# Reshaping a nanobody against a YlbF family regulator

The target, a YlbF family regulator from Gemmatimonadota: MEMSDRDRIFERASEVGRLISQTAEYSYLRSAMRDIDGDEEARTRLDSIRELQEKLIGFLEREEEPPEDLRSELGRLSEEMQTSMRYQSLISAQANFDKLMERVHQSIAEGVKTGEQSRIILPT

The starting nanobody: QVQLQESGGGLVQAGGSLRLSCAVSGIPSGIFNWYWYRQAPGKQRELVAIITGGGITDYADSAKGRFTISRDNTKNTVYLQMDNLKPEDTAVYYCNARLIFLSYWGQGTQVTVSS

The site is almost entirely helical. The nanobody's CDR1 and CDR3 loops meet hydrophobic target residues such as L46, I49, L74 and L90, while the target's charged D98, K99 and E102 face both loop and framework residues. Numbering is sequential along each chain and follows no antibody scheme.

All structures and outcomes here are a model's predictions, unverified by experiment.

## Round 1: G53→F

Is G53→F one to keep or toss? Toss; predicted binding worsens. This CDR2 glycine grazes the target's Q82, Q88 and I91. With phenylalanine there, the model cannot place the nanobody reliably, perhaps because the ring lacks room.

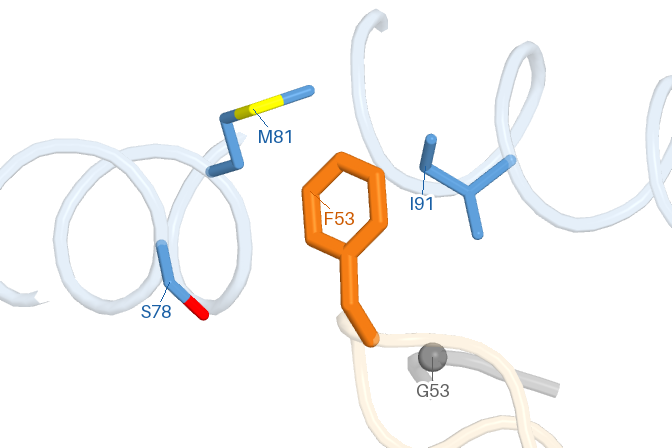
G53→F near target S78, M81 and I91, with the old side chain gray, the new one orange and target residues blue. These views use one predicted model apiece and draw its polar contacts as dashes; the description keeps to bonds found in a majority of the models.

## Round 2: F101→E

Is F101→E expected to gain or lose binding? It likely gains a great deal. The CDR3 phenylalanine has no steady partner, whereas glutamate forms a salt bridge with the target's R50, which probably explains the gain. The binder's I31 and L99 also settle against target Q82 and M81, respectively. This becomes the running best.

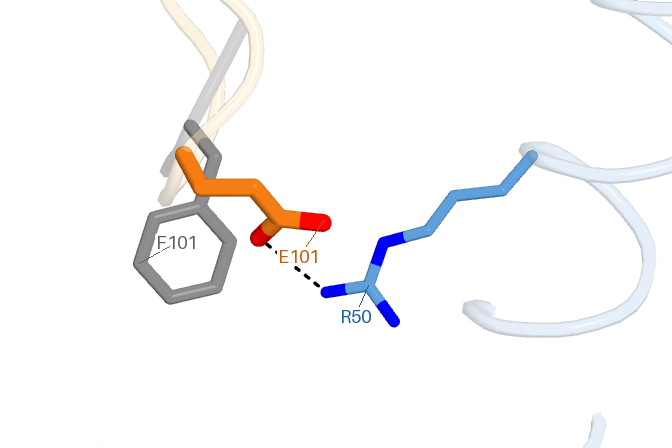
F101→E beside target R50.

## Round 3: N33→L

Does N33→L bind more or less tightly than the running best? Far less tightly, the model predicts. The CDR1 asparagine rests on the target's I91 and hydrogen-bonds to its backbone. Leucine is similar in size but cannot make that bond, which may be why no convincing complex emerges.

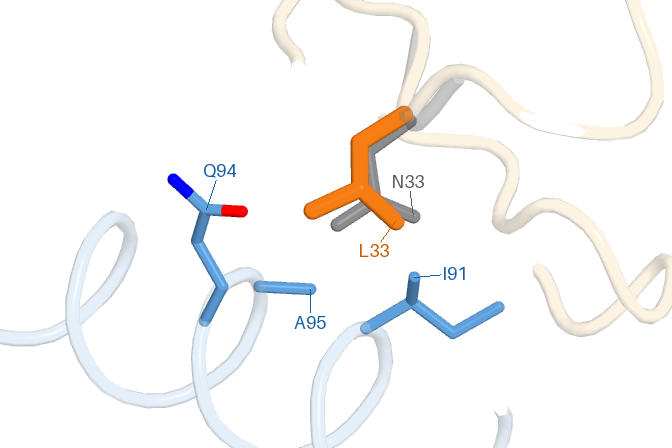
N33→L overlaid on the earlier pose, with target I91, Q94 and A95.

## Round 4: D58→K

Keep or toss D58→K? Toss; predicted binding falls sharply. The CDR2 aspartate makes a salt bridge with the target's K99. Lysine would turn that attraction into repulsion, and the nanobody's placement becomes uncertain.

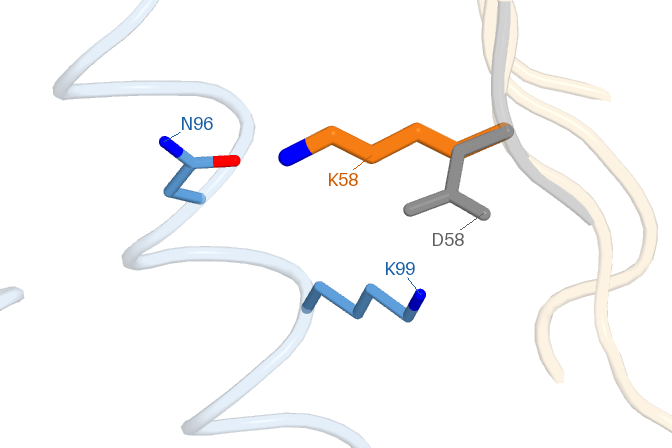
D58→K overlaid on the earlier pose, with target N96 and K99.

## Round 5: G26→E/L99→P

Should we expect G26→E/L99→P to gain or lose binding? It likely loses a lot. In CDR1, glutamate goes beyond glycine's glancing contacts, meeting target L60 and pairing with target R71. In CDR3, proline gives up leucine's contact with target M81, and the neighboring I100 loses its backbone hydrogen bond to target Q94. Proline may distort the loop, but neither change is tested alone.

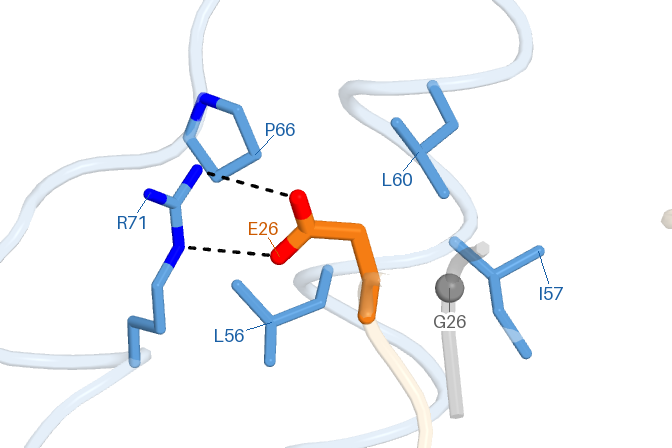
G26→E among target L56, I57, L60, P66 and R71.

## Round 6: I50→P

Does I50→P tighten or loosen binding? It loosens it greatly in the model, leaving no dependable pose. The CDR2 isoleucine only brushes target A95 and K99, so lost contacts explain little. Proline, which lacks a backbone NH, may disrupt the nanobody's own strand.

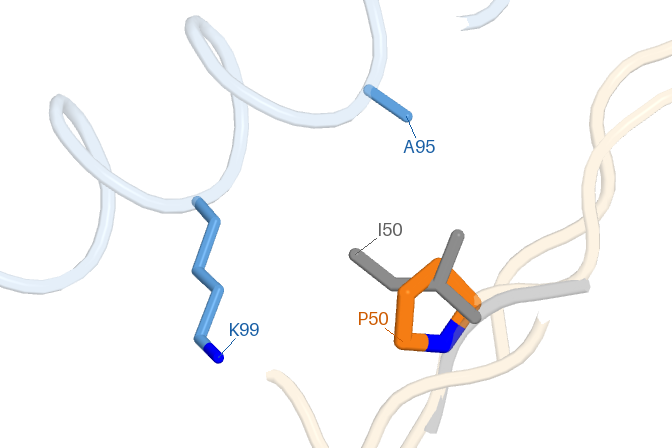
I50→P overlaid on the earlier pose, with target A95 and K99.

## Round 7: I31→P/I100→P

Is I31→P/I100→P worth keeping? No; computed binding is much worse. In CDR1, P31 retains target S78 and the backbone bond to Y87 but lets go of I49 and Q82. In CDR3, P100 retains target L90 but loses L46 and the bond to Q94. The binder's L99 also leaves target M81. The prolines seem to reach less far, though the blame cannot be divided.

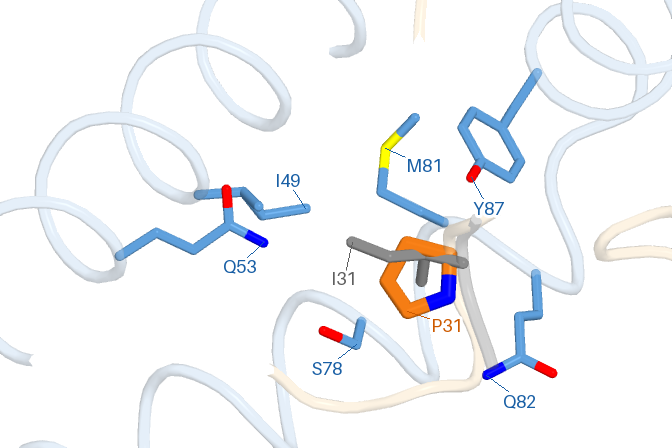
I31→P with target I49, S78, Q82 and Y87 among its neighbors.

## Round 8: G53→L

Is G53→L likely to gain or lose binding? A heavy loss is predicted. The CDR2 glycine now skims target Y87 and I91, and leucine, like phenylalanine, leaves the complex unresolved. Both results suggest that this turn needs glycine's small size or flexibility.

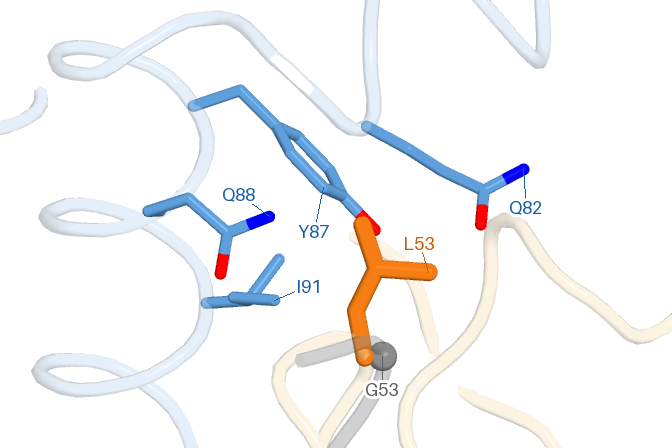
G53→L overlaid on the earlier pose, with target Q82, Y87, Q88 and I91.

## Round 9: Y35→I

Does Y35→I hold the target more or less firmly? Much less firmly, by prediction. The CDR1 tyrosine lies against target D98 and hydrogen-bonds to it. Isoleucine has neither the reach nor the hydroxyl, a plausible reason the model finds no clear fit.

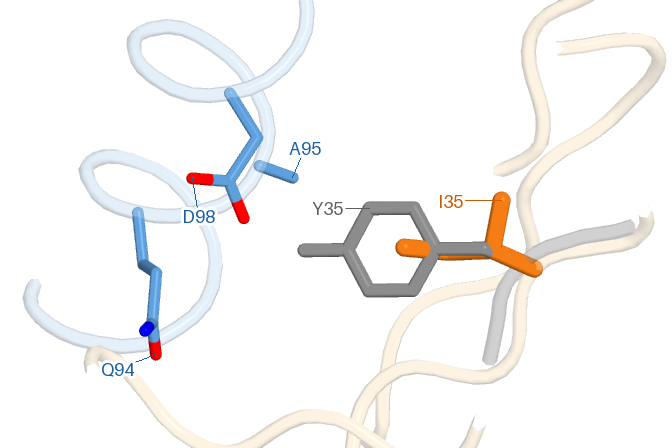
Y35→I overlaid on the earlier pose, with target Q94, A95 and D98.

## Round 10: E101→Y

Keep or toss E101→Y? Toss; modelled binding worsens. Tyrosine trades CDR3's salt bridge with target R50 for contact with target M33, while the binder's I50 gains target K99. Glutamate has now outdone both aromatics here, suggesting that charge matters more than bulk.

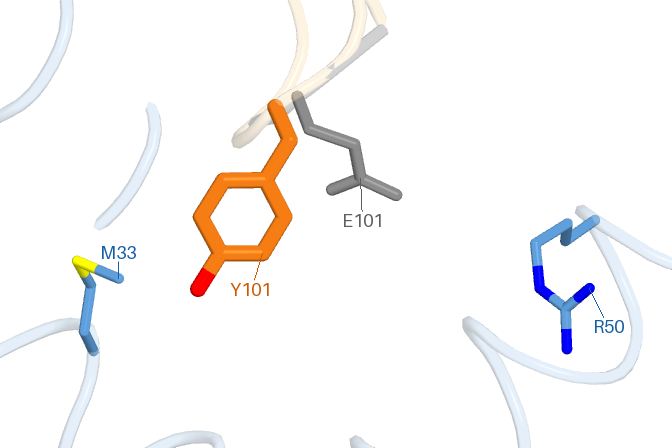
E101→Y with target M33 and R50.

## Round 11: I31→S

Would I31→S gain or lose binding? It is expected to lose a great deal. Serine gives up the CDR1 isoleucine's packing against target I49, S78 and Q82, along with the backbone bond to Y87. The nanobody shifts, pulling its V2 and P28 from their contacts, and new hydrogen bonds to target Q82 do not compensate. Isoleucine appears to be a hydrophobic anchor.

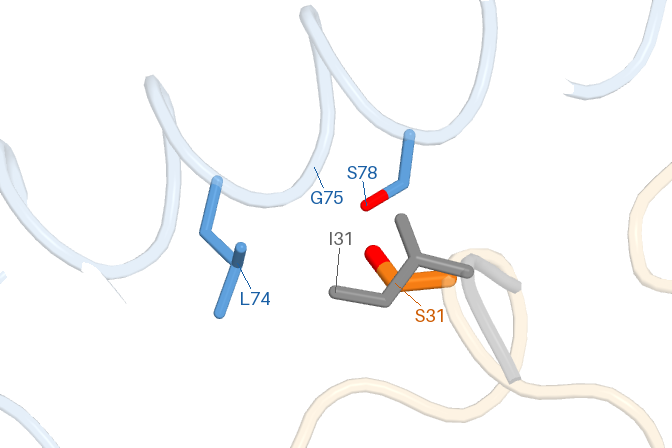
I31→S near target L74, G75 and S78, with the old binder overlaid on the new pose.

## Round 12: G54→P

Is G54→P a tighter or looser binder? About equally tight, the model says. The CDR2 glycine lightly touches target Q88 and I91, and proline sits more snugly on I91 with no evident benefit. The running best keeps glycine.

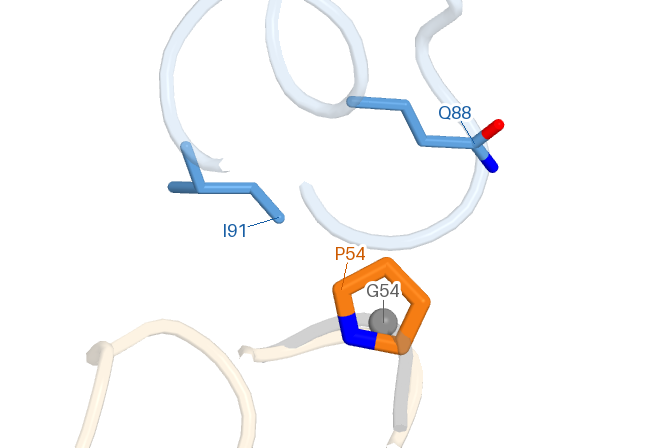
G54→P beside target Q88 and I91.

## Round 13: T52→Y

Does T52→Y stay or go? It goes; predicted binding drops steeply. The CDR2 threonine sits at the edge of contact with target I91 and A95. Tyrosine yields no trustworthy pose, possibly because its ring crowds that helix.

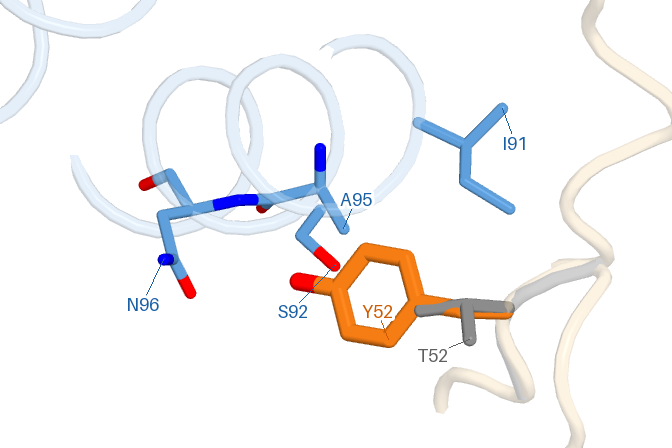
T52→Y overlaid on the earlier pose, with target I91, S92, A95 and N96.

## Round 14: Y35→A/G54→H

Is Y35→A/G54→H expected to gain or lose binding? A large loss is likely, and the docking is uncertain. Alanine removes CDR1's hydrogen bond to target D98, while histidine adds CDR2 bulk near target Q88 and I91. Round 9 suggests that losing tyrosine could suffice, but histidine's share is unknown.

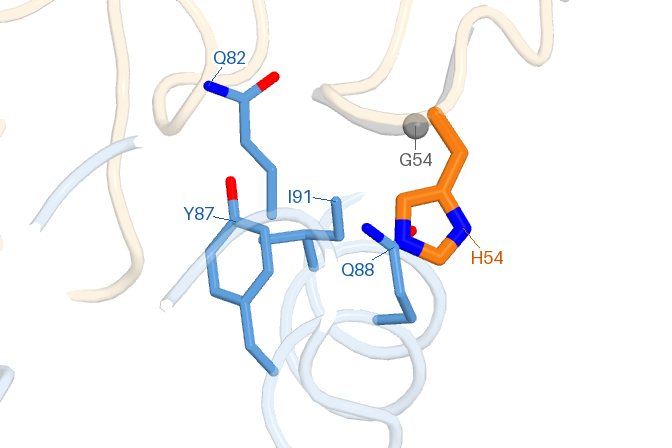
G54→H overlaid on the earlier pose, with target Q82, Y87, Q88 and I91.

## Round 15: G26→R

Does G26→R bind more or less strongly? Less strongly, as modelled. Arginine leans on target L60, which the CDR1 glycine only grazes, but brings a probably repulsive positive charge near target R71. The binder's L99 also loses target M81.

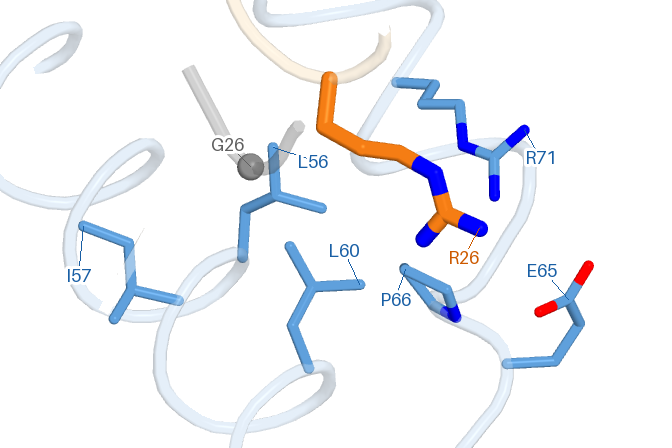
G26→R with target L60, E65 and R71 among its neighbors.

## Round 16: G30→I

Keep or toss G30→I? Keep; predicted binding improves. The CDR1 glycine hardly reaches target Q82 and Y87, whereas isoleucine nestles against S78 and E79, plausibly covering more of that helix. The backbones of binder G26 and G53 gain hydrogen bonds to target Q53 and Q82, respectively, though binder I31 loses its Q82 contact. The running best now carries I30 and E101.

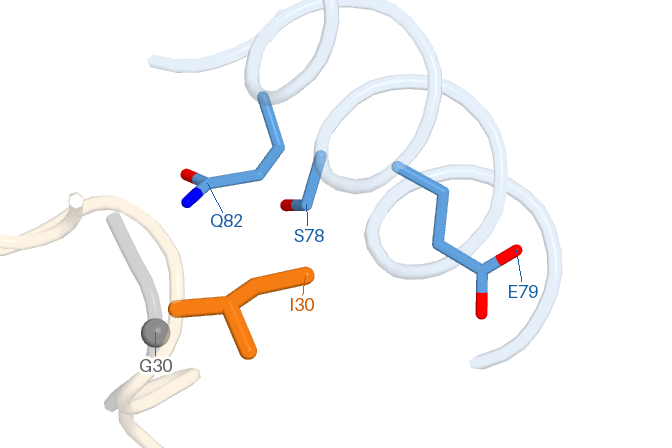
G30→I beside target S78, E79 and Q82.

## Round 17: P28→I/I100→L

Should P28→I/I100→L gain or lose binding? It likely gains, and both changes carry forward. In CDR1, I28 gives up proline's contact with target L74 and only brushes Q53 and I57. The binder's I27, however, now meets target L56 and L60 and takes over from G26 in bonding to Q53. In CDR3, leucine keeps target L90, exchanges L46 for R50 and makes the backbone bond to Q94. Removing proline may let CDR1 resettle, but either change could supply the gain.

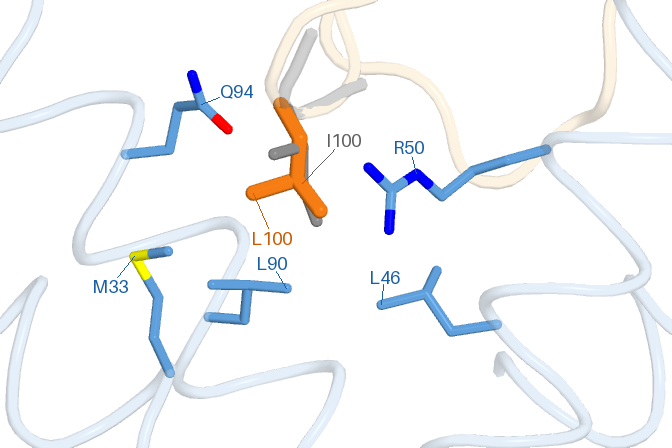
I100→L among target M33, L46, R50, L90 and Q94.

## The result: P28→I/G30→I/I100→L/F101→E

The best design overall: QVQLQESGGGLVQAGGSLRLSCAVSGIISIIFNWYWYRQAPGKQRELVAIITGGGITDYADSAKGRFTISRDNTKNTVYLQMDNLKPEDTAVYYCNARLLELSYWGQGTQVTVSS

It is predicted to bind far better than the start, with a confidently modelled interface.

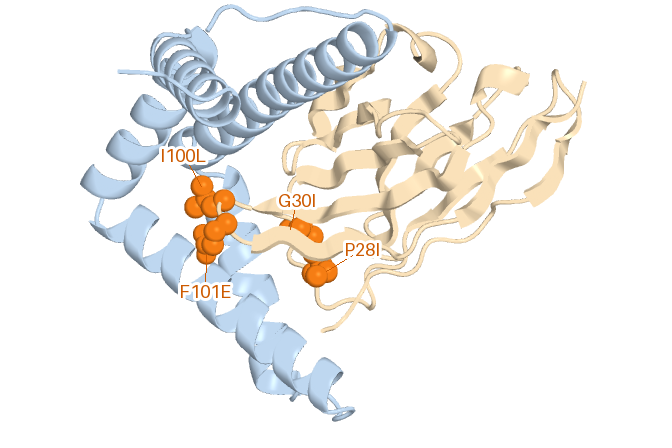
The final complex, with the target pale blue, the binder pale orange and the changed side chains as orange spheres.

## What this target wants

The predictions favor hydrophobic loop residues laid along the helices. In CDR1 that means isoleucine at 30 and 31, around target S78, with binder I27 against target L56 and L60. In CDR3, L100 covers target L90, though its benefit is seen only together with I28.

They also favor matched polar partners: acidic side chains at binder 101 and 58 for target R50 and K99, asparagine at 33 for the backbone of target I91, and tyrosine at 35 for target D98, which also pairs with binder R98.

On the binder, they argue against bulk at 52 and 53, positive charge at 26 and 58, and a small polar residue at 31. Proline is tolerated at 54, but fares badly at 50 and in the paired changes involving 31, 99 and 100.